User: What chemical problem does this site on the Panacibacter peptidyl-prolyl cis-trans isomerase pose?

Expert: It mixes aromatic and aliphatic side chains with acidic residues and exposed backbone. A binder has to cover the greasy surfaces while satisfying the polar groups it buries.

User: Here is the target: MKKLPVIVLLMILFYSCGKSNTNSMCTNVAPSSEASTMAAFCVSNSITYQTDDNGIFYQIIEPGTGAPPDLNDTVYVLYTGTYLNGTVLDEQQTTPYASILNGFIDGWKLGLQKIAKGGEIKMVIPSSLCYACTGIPGAVPPNTILYFDVKLTDIKPAP

And the starting minibinder: MLKVLKYFKEKGFSEKEVFSYLSYKELKEIGIRIMYSKIYAEKLNDPEKAEKIRKVAREWLKKNQ

Predicted complex (target, then binder):
Amino acid sequence: MKKLPVIVLLMILFYSCGKSNTNSMCTNVAPSSEASTMAAFCVSNSITYQTDDNGIFYQIIEPGTGAPPDLNDTVYVLYTGTYLNGTVLDEQQTTPYASILNGFIDGWKLGLQKIAKGGEIKMVIPSSLCYACTGIPGAVPPNTILYFDVKLTDIKPAP
Amino acid sequence: MLKVLKYFKEKGFSEKEVFSYLSYKELKEIGIRIMYSKIYAEKLNDPEKAEKIRKVAREWLKKNQ
Repeated sequence: MKKLPVIVLLMILFYSCGKSNTNSMCTNVAPSSEASTMAAFCVSNSITYQTDDNGIFYQIIEPGTGAPPDLNDTVYVLYTGTYLNGTVLDEQQTTPYASILNGFIDGWKLGLQKIAKGGEIKMVIPSSLCYACTGIPGAVPPNTILYFDVKLTDIKPAP
Repeated sequence: MLKVLKYFKEKGFSEKEVFSYLSYKELKEIGIRIMYSKIYAEKLNDPEKAEKIRKVAREWLKKNQ
């Protein structure tokens, strides 16, 4: 009698259930699967959004002047970052925070290149372009969509 | 590179080590903010290295109040 399917099936299920890392928690969520949530957030918050090819929902509040920053430029920003429920995760609204653009999360790299000096952008960033499946313990849960309002106050070109 | 991370590098600690041993609250205190891409979720547990890194963080704060 061919009993191999039952024993093999139990072995396969045991392997799947028994591994501590089998759930693949570090598998990113596709931006397309988050799009309806992000659109609803924009509507609820009166954000007249556009989308880009990477799945960012954004509204340019102020385009700024001159060229957008390059990845190796230093950017100066004032910002508020929140979870989608409106709770503030991090913000700096008086003294500009300065860093090389290429040191920021992917959503910020993409978003800030849509504006120039003096610009402002509101952006809802899919989780894969923030901290993805990894998250930040104590701050960003795995697969969390984040919202940012960012003013690009200055750009210092790379040397 | 952020000035604080350059300081840690000069003291012999990589960015990866800093992010692996300091909590987000500690990272924020030394000026590393949420949008910085290299904040790692996985934490490492070596008490001797953790204390060395925290000592460097305290030295940075004293110099850069």

Expert: That is our template, the design to beat, and all mutations are in the binder. The structures and binding effects are computed estimates that experiments would have to confirm.

User: After M35F and I39F together, does predicted binding go down?

Expert: Yes, it goes down. In the binder's loop, M35 lies against target Y79, Y97, F104 and W108, and I39 against target Y131 and I136. The mutant has no reliable pose. Rigid rings may fit poorly, but either mutation could be responsible.

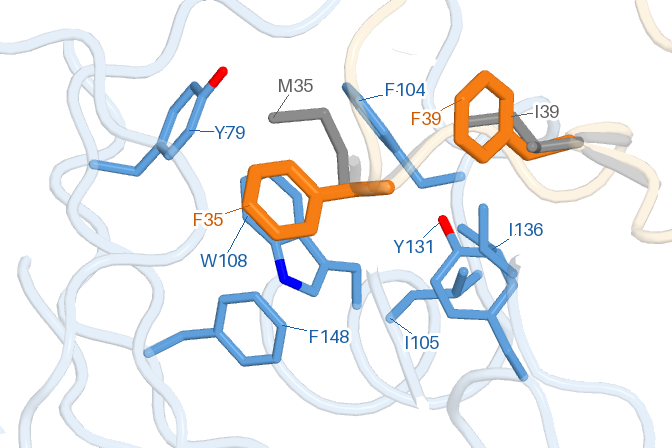
M35F and I39F near target F104, W108 and Y131, with old side chains gray, new ones orange and target residues blue. In every panel, a dashed line is a polar contact in that particular model; the text counts only contacts that most of the models share.

User: True or false: Y24W with R33E makes a weaker binder.

Expert: True, it is predicted to be weaker, and its placement is uncertain. Y24, in the third helix, rests on target I136 and A139. Loop residue R33 forms a salt bridge with target D90, which glutamate would probably repel, though the bulkier tryptophan could also matter.

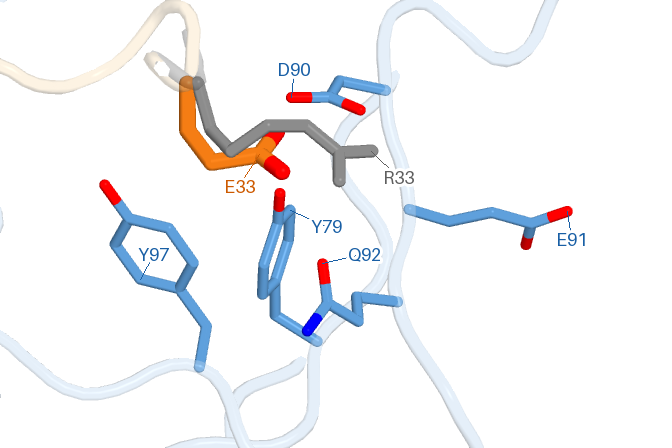
R33E laid onto the template's pose, near target D90, E91 and Q92.

User: Assume Y36R and S37K are introduced. Is binding predicted to drop?

Expert: Yes, it is predicted to drop. Both loop residues touch target G103, and S37 hydrogen-bonds to its backbone. No dependable pose emerges with the two long cations, so their effects cannot be separated.

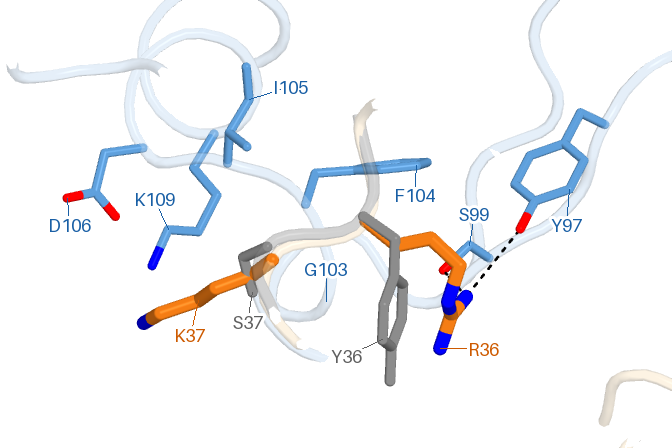
Y36R and S37K near target S99, G103 and K109.

User: Is it correct that the S37I, Y40S mutant outperforms the template?

Expert: Correct, it is predicted to do so and becomes the template. Residue 37 leaves target G103, F104 and I105 to settle against target Y131 and I136, its backbone hydrogen-bonding to Y131. Loop residue 40 only grazes the target before and after. Isoleucine plausibly suits that hydrophobic patch, but neither mutation is tested alone.

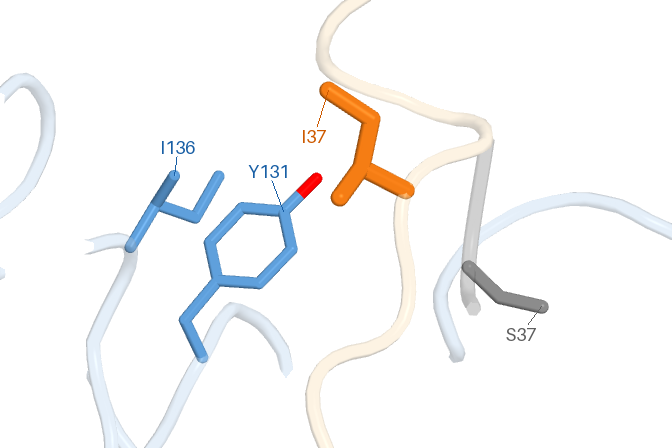
S37I near target Y131 and I136, with the old binder laid onto the new pose.

User: Would M35V be preferred over this template?

Expert: No, the template is predicted to bind better. Valine keeps the backbone hydrogen bond to target I105, still touches target F104 and W108, and adds F148, but loses Y79 and Y97. It seems too short to span this aromatic pocket. Binder K28 also loses its salt bridge to target D90.

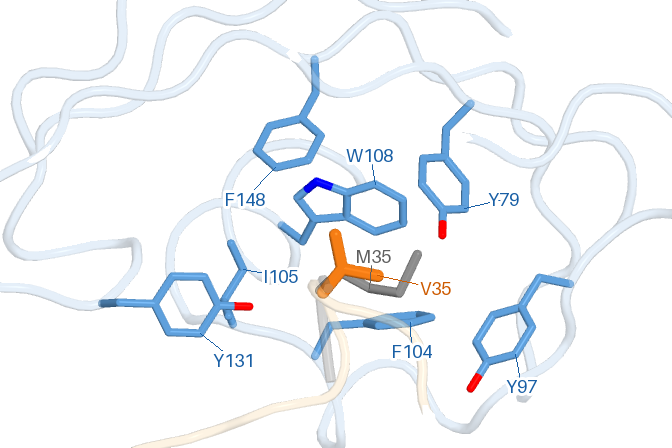
M35V among target Y79, Y97, F104 and W108.

User: After I37F, does predicted binding go down?

Expert: Yes, sharply. Phenylalanine keeps the same packing on target Y131 and I136 and the same backbone hydrogen bond, so the contacts leave the loss unexplained.

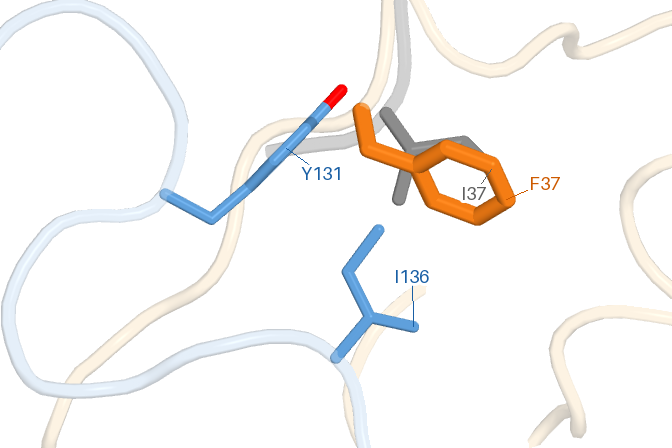
I37F beside target Y131 and I136.

User: True or false: M35F alone weakens binding.

Expert: True, it is predicted to be far weaker, with no trustworthy pose. Methionine can bend between the target's aromatic rings, whereas a rigid phenyl group probably cannot be accommodated.

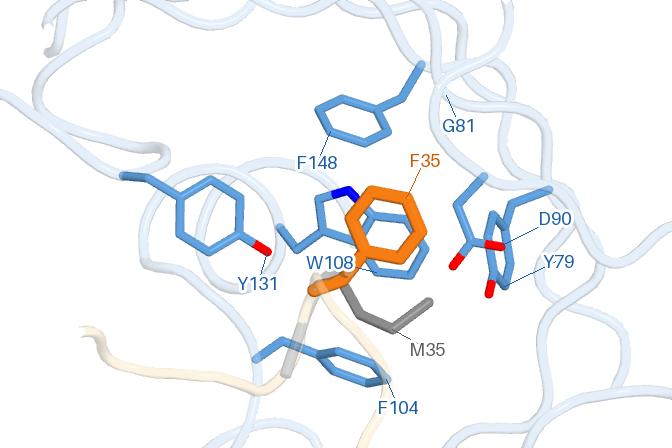
M35F near target Y79, F104, W108 and F148.

User: Assume Y36F is introduced. Is binding predicted to drop?

Expert: Yes, a drop is predicted. Both rings lie against target S99, G103 and F104. The missing hydroxyl may suit this partly polar edge, but it has no modelled hydrogen bond to account for the difference.

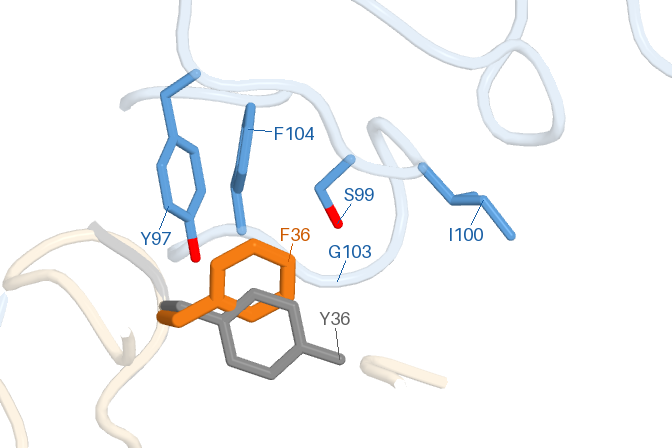
Y36F beside target S99, G103 and F104.

User: Is it correct that I32E outperforms the template?

Expert: Incorrect, it is predicted to underperform badly and has no settled pose. I32, in the loop, only brushes target Y97, so lost contact explains little. The charge may disturb the loop or be unwelcome near the target's acidic residues.

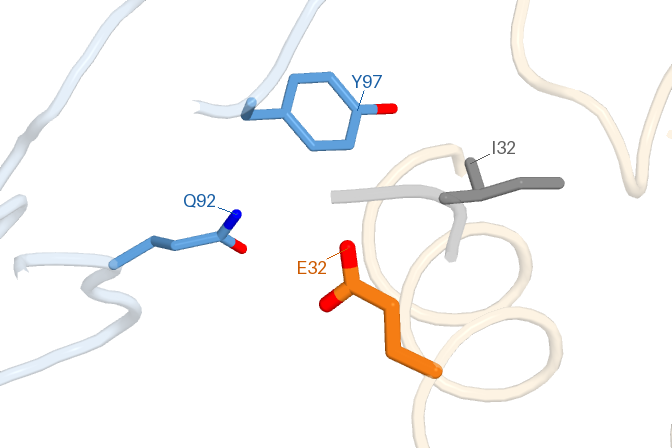
I32E laid onto the template's pose, near target Q92 and Y97.

User: Would R33L with Y36Q be preferred over the template?

Expert: No, the prediction favors the template. Leucine rests on target Y79 and Y97 but gives up arginine's salt bridge to target D90 and hydrogen bonds to E91 and Q92. Glutamine gains hydrogen bonds to target Y97 and S99 while leaving G103. Losing the arginine network may outweigh that gain, though the effects are entangled.

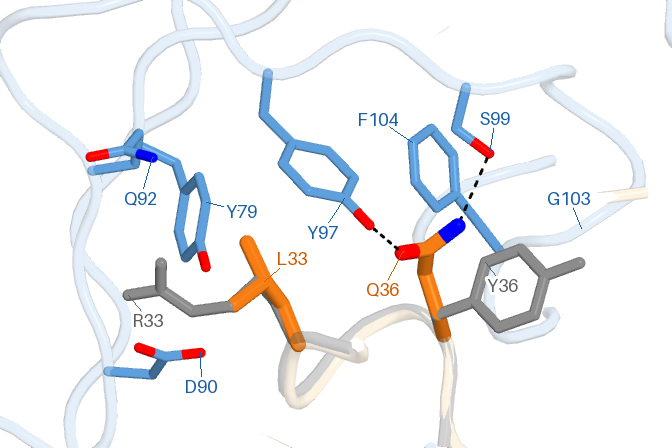
R33L and Y36Q near target D90, Q92, Y97 and S99.

User: After Y36I, does predicted binding go down?

Expert: Yes, and the pose shifts. Residue 36 leaves the edge by target S99 and G103 for the aromatic pocket that binder M35 occupied, taking over the backbone bond to target I105. M35 now touches target L89. A greasy side chain here apparently pulls the loop out of register.

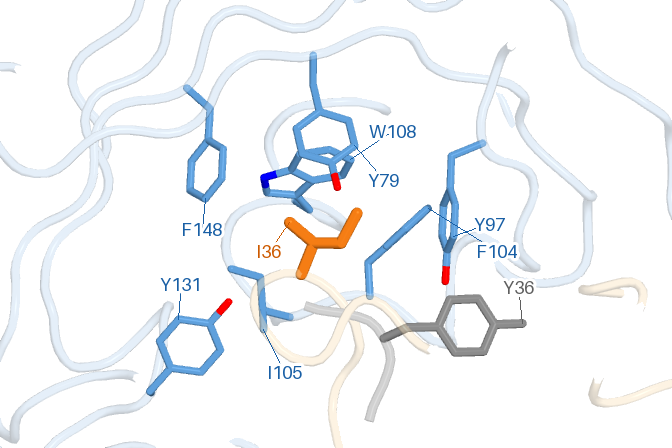
Y36I among target Y79, F104 and W108, with the old binder laid onto the new pose.

User: True or false: Y24M with K38E weakens binding.

Expert: True, predicted binding is much weaker, without a credible pose. In this template Y24 hydrogen-bonds to the backbone of target L89 and packs against L89, I136 and A139, while loop residue K38 touches target G103. Methionine cannot donate that bond, but the charge reversal could also be responsible.

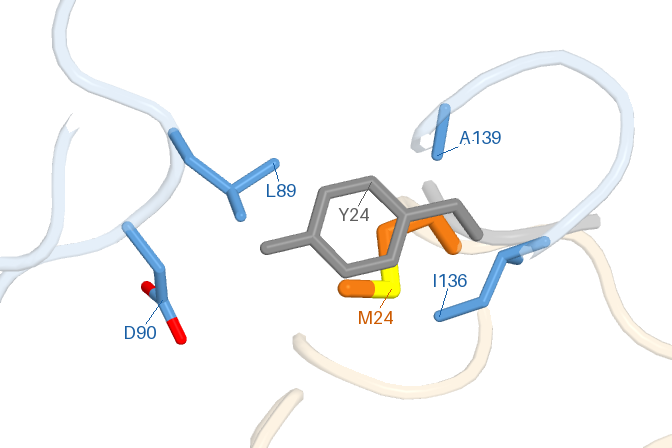
Y24M near target L89, I136 and A139.

User: Assume Y24S and S40L are introduced. Is binding predicted to drop?

Expert: Yes, a steep drop is predicted, and the pose is unresolved. Serine is probably too small to replace tyrosine's packing or reach target L89. S40 only skims target T134, yet leucine there cannot be cleared of blame.

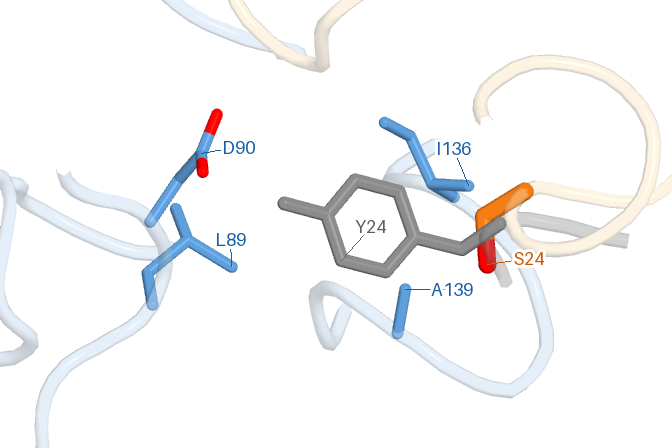
Y24S near target L89, I136 and A139.

User: Is it correct that M35P with Y36P outperforms the template?

Expert: Incorrect, it is predicted to do far worse, with no convincing placement. Proline lacks the backbone NH that could bond to the target, and two in a row constrain the loop. M35's reach into the pocket and Y36's ring go as well.

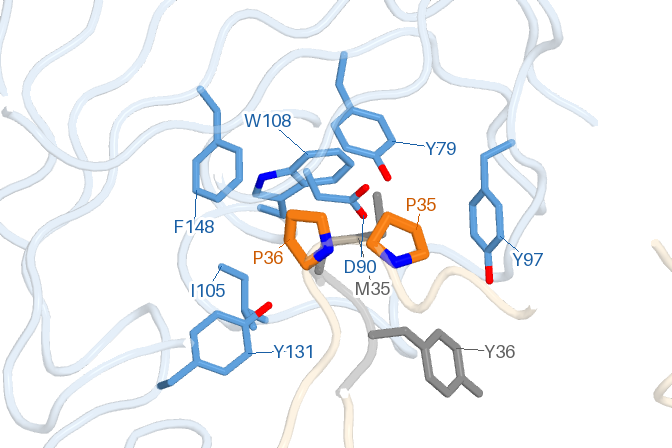
M35P and Y36P near target Y97, I105 and W108.

User: Would Y36R alone be preferred over the template?

Expert: Yes, it is predicted to bind far better and becomes the template. Arginine keeps the packing on target G103 and F104 and adds hydrogen bonds to target S99 and the G103 backbone. A long chain with a hydrogen-donating tip seems to suit this edge, even though binder K28 loses its salt bridge. The earlier setback with Y36R may therefore reflect S37K or the different template.

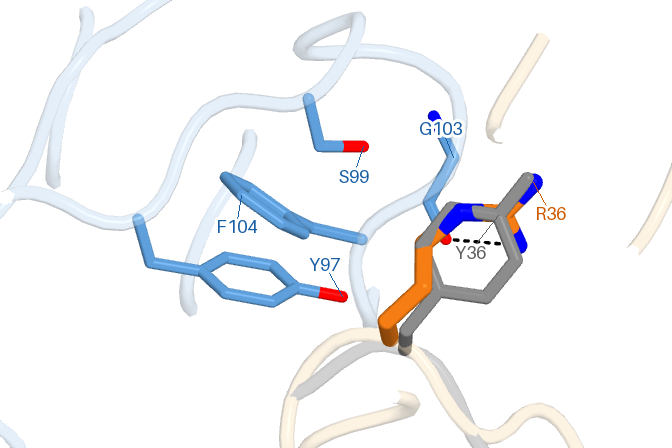
Y36R beside target S99, G103 and F104.

User: After M35V on this template, does predicted binding go down?

Expert: Yes, it goes down again. Valine touches target F148 but loses Y79 and Y97, consistent with insufficient reach. Binder Y24 and I37 also lose their hydrogen bonds to target L89 and Y131.

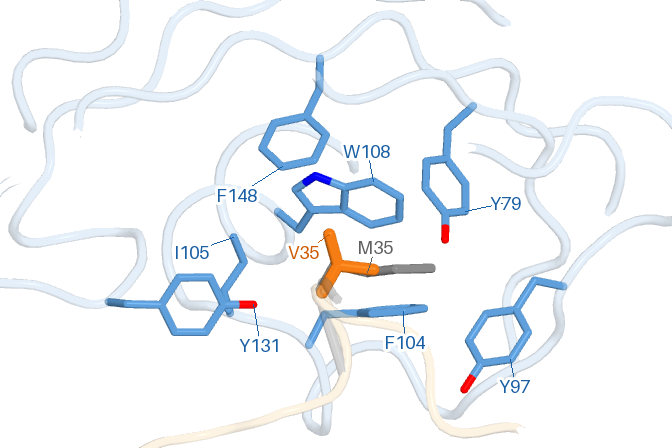
M35V among target Y79, Y97, F104 and W108.

User: Which design comes out best overall?

Expert: The one carrying Y36R, S37I and Y40S, which has a confidently modelled interface and is predicted to bind far better than the start: MLKVLKYFKEKGFSEKEVFSYLSYKELKEIGIRIMRIKISAEKLNDPEKAEKIRKVAREWLKKNQ

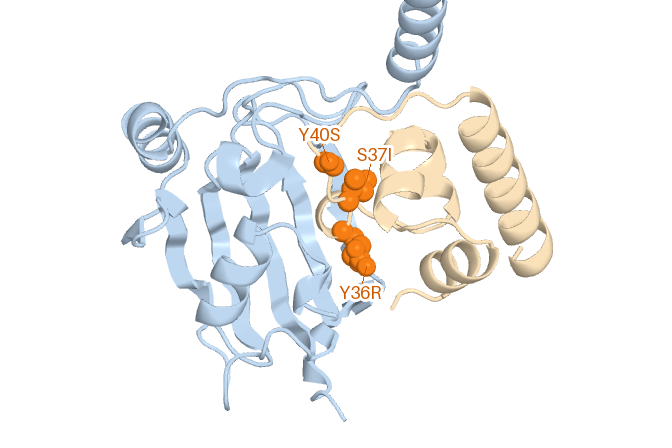
The final complex, with the target pale blue, the binder pale orange and side chains that differ from the start as orange spheres.

User: So what does this target want from a binder?

Expert: The predictions favor a loop that combines backbone hydrogen bonds with well-fitted side chains. At binder position 35, they favor long, flexible methionine in the pocket of target Y79, Y97, F104 and W108. At 36, they favor arginine donating hydrogen bonds to target S99 and G103, and at 37, isoleucine against target I136.

Binder R33 pairs with target D90, and binder Y24 packs and hydrogen-bonds at target L89. Both look worth keeping, though they are only changed in double mutants. Binder I34, never varied, packs against target L89, Y131 and F148.

The predictions disfavor phenylalanine at 35, 36 or 37, valine at 35, isoleucine at 36, glutamate at 32, and paired prolines at 35 and 36.